# Tuning a nanobody against a YlxR family protein

The surface this nanobody covers lies mostly along two helical stretches of its target, a YlxR family protein from Chloroflexota. Leucines and alanines sit there among charged and polar side chains.

Target sequence: MQAPRHVPQRHCIICGEPGEKRGLLRIVREPSGAVSADPTGKRAGRGAYLCEKASCREAVLKKGRLESVLKVKLSQEDMTRLAASLSQTSVR

Starting nanobody: EVQLQASGGGLVQAGGSLRLSCAASRSILSMILMGWYRQAPGKQRELVASIVLQNLKLYPDSVKGRFAISRDNAENTVYLQMNSLKPEDTAVYYCNTGSSGGRNFWGQGTQVTVSS

Modelled complex:
């Protein structure tokens, strides 16, 4: 008995664990270049996904992987906005 | 559960200095965001300083160069050094921390009043 409908799997950019799109937090680079959390998953732009594990939430703020995946240099404002989102929101 | 105790507010003349302290009831090593916000009567609460992880600091232009945020991990305390204070800095100041586990904590406010 297989799932009756294909559900796209996304992977945490830090640990690589799979999850449904709604079980991961999307981080998006908007066309303007600004980076933020995208809890609905519907904002335009290049996205990356992050699981709810505390170690992954801490690691993503150390840059590198997120900048590579999003093709962007993270500003101090991006980092503060992202850290605020990660510290206030568990996975939806 | 982390409890935050903000202190150090008071009345000060314009041009003066104050240092606010935010003592946490537990280790702050796991905190990914630490910040100070202020709210003046009739206005929305606004960020005045933040630290992401250990040392990435952000200040809005209204306080940049005058305010400095720091953290002391050994004492589980976050500080806000406020210099060259202006009457428009008058507000209740709140500290906030957030953990990598998605928990966010607010302290009680401390009043800062700057007279001309």

Numbering runs sequentially along each chain, without an antibody scheme. All structures and binding outcomes here are computed predictions, not measurements.

Initially, the nanobody's CDR1 loop covers target residues E58, L61, A83, A84, L86 and S87. CDR2 spans target L61 and the stretch from Q76 to A83, while CDR3 reaches A54, E58 and Q88. Each variant is built on, and compared with, the template: the best design so far. Swaps always refer to the nanobody.

## Variant 1: G98L

G98L gives a far poorer predicted binder. The CDR3 glycine only grazes target S87, and with leucine there the complex cannot be modelled reliably. A branched side chain may simply not fit.

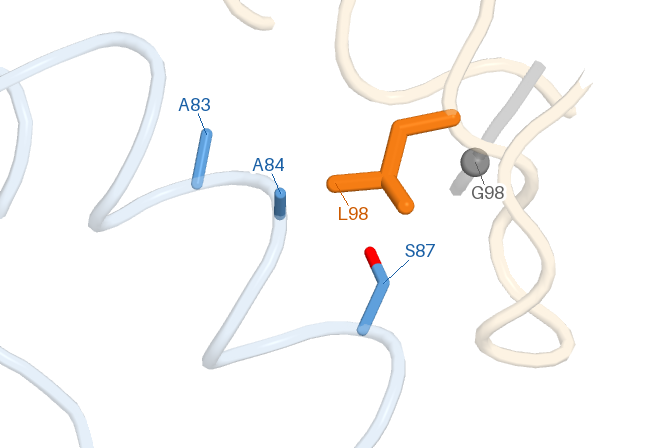
G98L near target A83, A84 and S87, with the old side chain gray, the new one orange and target residues blue. These views use one predicted model apiece and draw its polar contacts as dashes; the description keeps to bonds found in a majority of the models.

## Variant 2: G102P

G102P is predicted to weaken binding sharply. This CDR3 glycine skims target R57, L86, S87 and Q88, whereas the variant's placement is uncertain. Proline restricts the backbone and may forbid a bend that glycine allows.

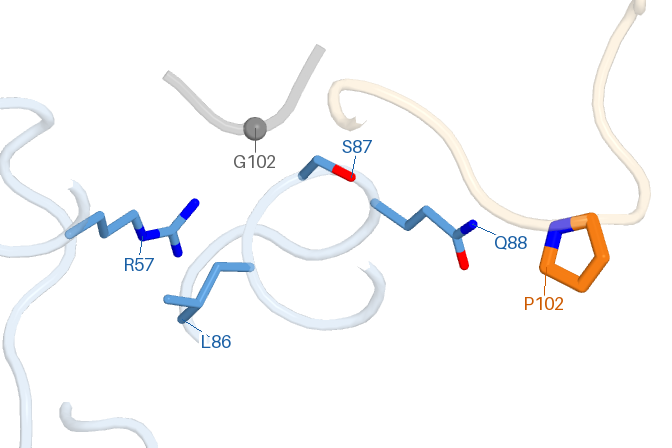
G102P, overlaid on the template's pose, with target R57, L86, S87 and Q88.

## Variant 3: L53R/G98R

With L53R/G98R, predicted binding is much weaker. In the template, L53 of CDR2 rests against target L61 and G98 brushes S87; the variant has no dependable binding mode. Either long, charged arginine could be responsible.

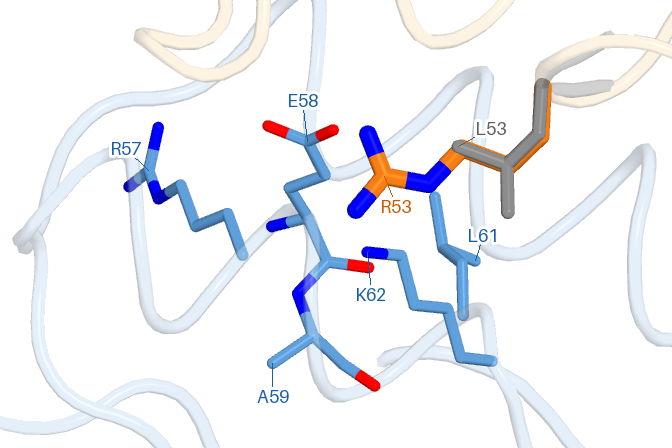
L53R, overlaid on the template's pose, with target R57, E58, A59, L61 and K62.

## Variant 4: L58Y

L58Y makes a better predicted binder. The CDR2 leucine lies against target Q76, E77 and T80, and tyrosine keeps Q76 and E77. Elsewhere, nanobody V52 loses touch with T80, while nanobody R103 gains a backbone-to-backbone hydrogen bond with target S87. A broad ring with a polar tip plausibly suits this polar patch. Y58 joins the template.

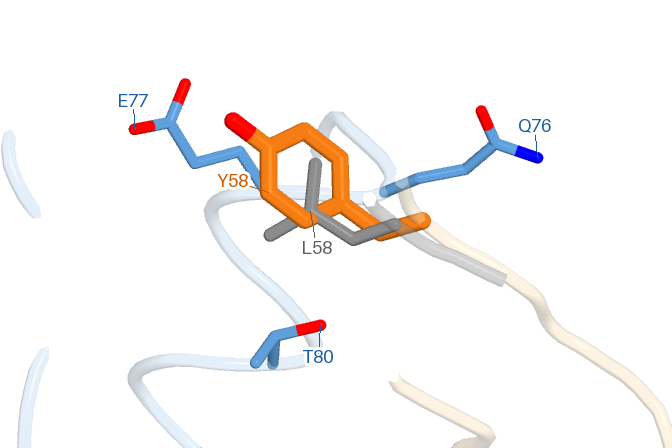
L58Y beside target Q76, E77 and T80.

## Variant 5: I32T

Predicted binding weakens greatly with I32T. The CDR1 isoleucine nestles against target L61, but the threonine variant finds no convincing position. Being smaller and more polar, threonine probably covers that greasy side chain poorly.

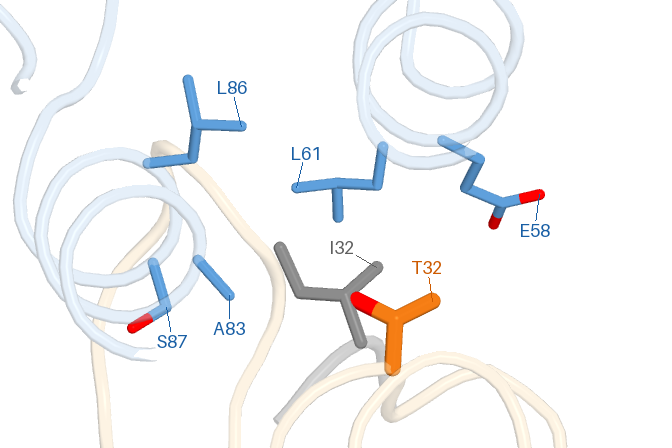
I32T, overlaid on the template's pose, with target E58, L61, A83, L86 and S87.

## Variant 6: Y58F/G102D

Y58F/G102D is a much poorer predicted binder, and its placement is unreliable. Phenylalanine removes the hydroxyl from the ring facing target Q76 and E77. Aspartate adds bulk and charge where glycine skirts target R57 and L86 through S90. The two effects cannot be separated.

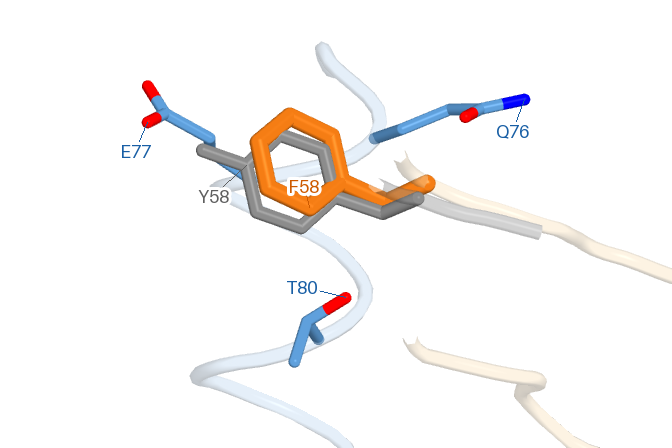
Y58F with target Q76, E77 and T80.

## Variant 7: G102Q

G102Q is predicted to weaken binding severely. Glycine's close approach to target R57 and L86 through S90 gives way to an uncertain complex. Glutamine is neutral and flexible, so this result, alongside proline's, suggests a need for glycine's tiny size or backbone freedom.

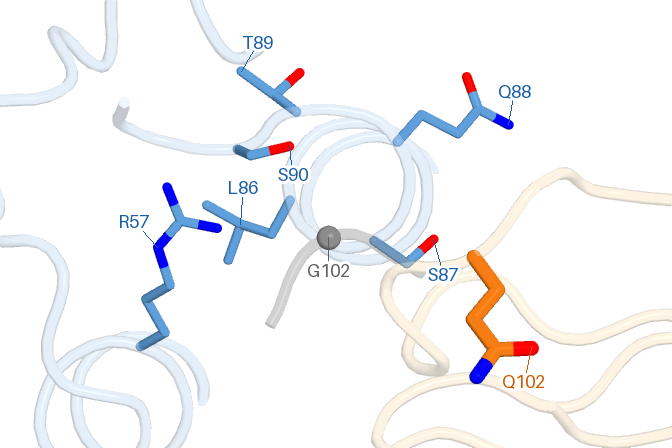
G102Q, overlaid on the template's pose, with target R57, L86, S87, Q88, T89 and S90.

## Variant 8: Y58Q

Y58Q yields a far poorer predicted binder. Tyrosine leans on target Q76 and E77, while glutamine leaves no trustworthy arrangement. Polarity alone seems insufficient: both leucine and tyrosine offer a nonpolar surface that glutamine largely lacks.

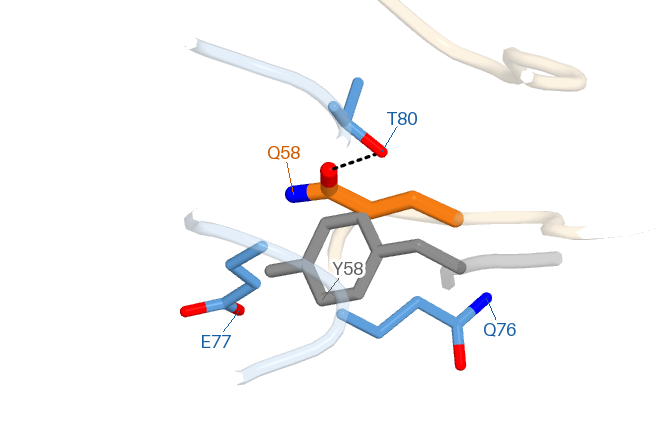
Y58Q next to target Q76, E77 and T80.

## Variant 9: L56Q

L56Q is predicted to strengthen binding. The CDR2 leucine touches target Q76 and M79; glutamine instead hydrogen-bonds to Q76 and the backbone of target L61. Nanobody V52 regains T80, although nanobody K57 loses its backbone hydrogen bond to Q76. The new amide apparently helps by reaching polar groups that leucine cannot satisfy. Q56 is carried forward.

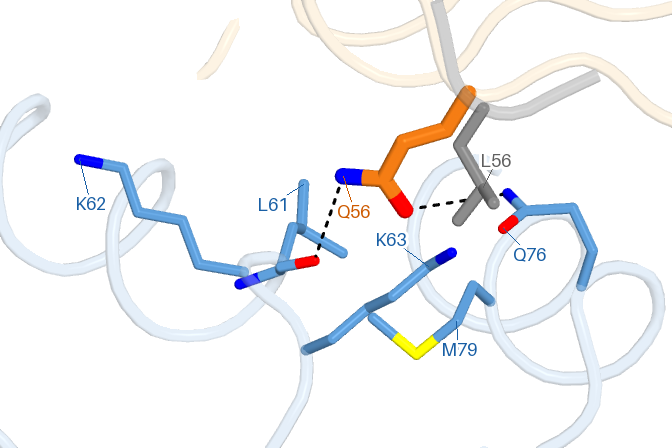
L56Q among target L61, K62, K63, Q76 and M79.

## Variant 10: S50Q

S50Q is a much poorer predicted binder. The CDR2 serine hydrogen-bonds to target T80, and with glutamine the docking becomes doubtful. Glutamine can form such bonds too, but is probably too long for this gap.

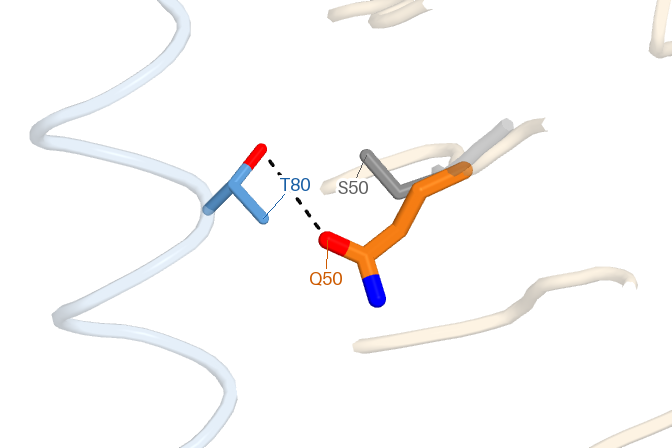
S50Q opposite target T80.

## Variant 11: L53M/S99A

L53M/S99A is predicted to weaken binding. Methionine keeps leucine's contacts with target E58 and L61, and alanine, like the CDR3 serine, just brushes target L86 and S87. Nanobody I32 picks up L86, but hydrogen bonds disappear between nanobody Q56 and target Q76, and between nanobody S100's backbone and target R57. Those losses may matter, though neither swap can be singled out.

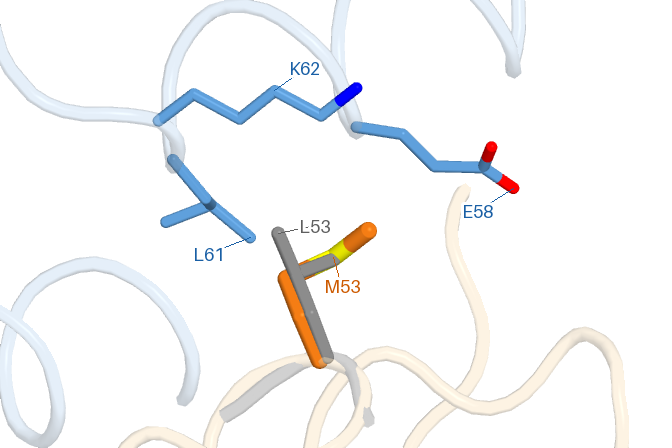
L53M with target E58, L61 and K62.

## Variant 12: N104S

N104S leaves predicted binding about the same. The CDR3 asparagine hydrogen-bonds to target S87 and lies against Q88. Serine gives up Q88 but bonds to S87 backbone to backbone, which may compensate. The template keeps N104.

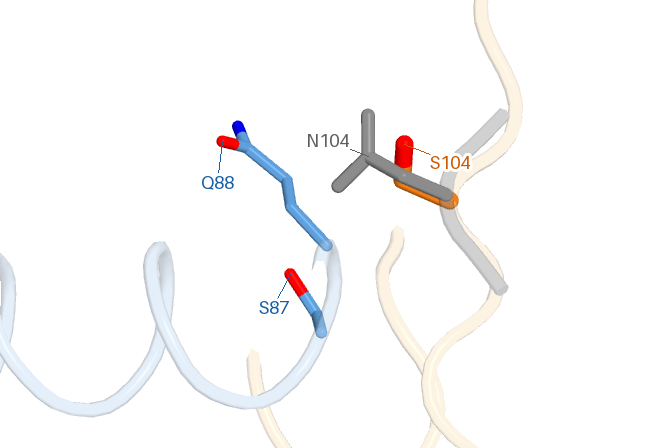
N104S near target S87 and Q88.

## Variant 13: S99H

Predicted binding is essentially unchanged by S99H. Serine and histidine both make only glancing contact with target L86 and S87, so the ring seems to find room but nothing useful to hold. S99 stays.

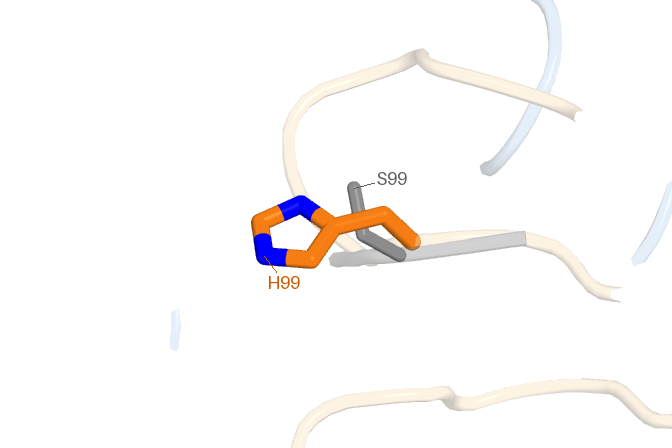
S99H, with no target residue close enough to be drawn.

## Variant 14: L33V/G102S

L33V/G102S produces a far poorer predicted binder. In CDR1, leucine covers target A83 and A84, but the shorter valine reaches only A83. Serine at 102 keeps no stable target contact. Hydrogen bonds also vanish from nanobody Q56 to target Q76, S100 to R57, and R103 to S87. CDR3 may have shifted, though either swap could contribute.

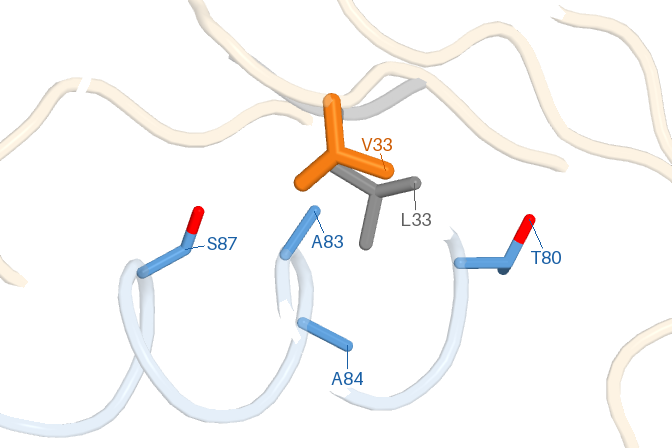
L33V with target T80, A83, A84 and S87.

## Variant 15: S50L/V52N

S50L/V52N is predicted to weaken binding drastically, leaving the nanobody's position uncertain. Leucine cannot make serine's side-chain hydrogen bond to target T80. Asparagine puts a polar amide where valine fits against target L61, T80 and A83. Either mismatch in CDR2 might be enough.

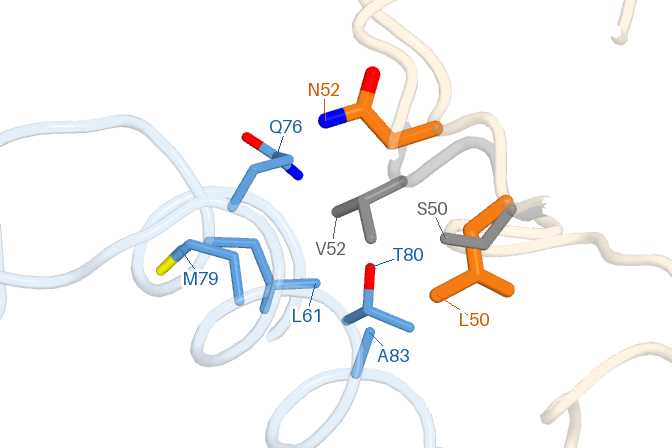
S50L/V52N, overlaid on the template's pose, with target L61, Q76, M79, T80 and A83.

## Variant 16: K57I/G101I

K57I/G101I is a better predicted binder. CDR2 position 57 only grazes target Q76, before and after. In CDR3, G101 merely skims target R57 and S90, whereas isoleucine settles against A54 and V91 and bonds backbone to backbone with V91. Nanobody Q56 loses its hydrogen bond to Q76. The new hydrophobic contact is the likelier source of the gain, but neither swap is tested alone. Both are kept.

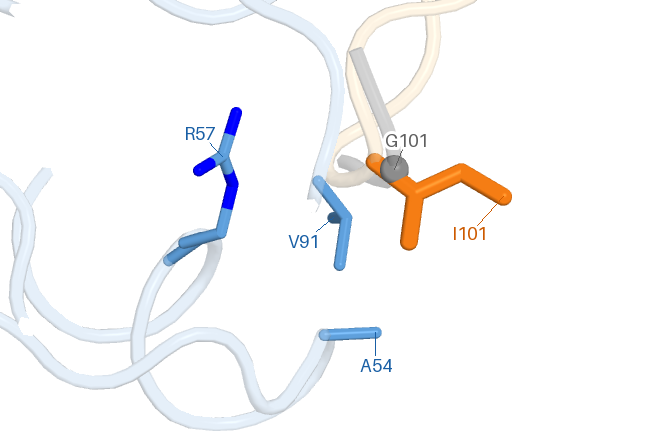
G101I with target A54, R57 and V91.

## The resulting design

The best design overall carries L56Q/K57I/L58Y/G101I. It is a far better predicted binder than the starting nanobody, with a confidently modelled interface.

Final nanobody: EVQLQASGGGLVQAGGSLRLSCAASRSILSMILMGWYRQAPGKQRELVASIVLQNQIYYPDSVKGRFAISRDNAENTVYLQMNSLKPEDTAVYYCNTGSSIGRNFWGQGTQVTVSS

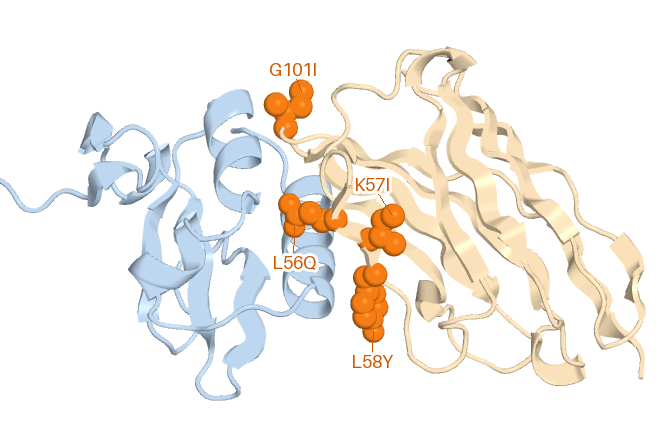
The whole final complex, with the target pale blue, the nanobody pale orange and side chains that differ from the start as orange spheres.

## What this target wants

The predictions favor a hydrophobic center. Nanobody I32, V52 and L53 gather around target L61, while L33 covers A83 and A84. Beside them, a short hydrogen-bonding side chain, S50, suits target T80.

Around that center, they favor mixed chemistry. Nanobody Q56 offers an amide to target L61's backbone, and Y58 lays its ring against Q76 and E77, hydrogen-bonding to E77 in the final model. In CDR3, S100's backbone bonds to target R57 and N104 to S87, with hydrophobic I101 extending the interface to V91. Histidine at 99 and serine at 104 are tolerated.

The predictions argue against a smaller, polar residue at nanobody position 32, a longer one at 50, and glutamine at 58. They also favor keeping G98 and G102: every variant replacing either is a far poorer predicted binder, although some carry another swap too.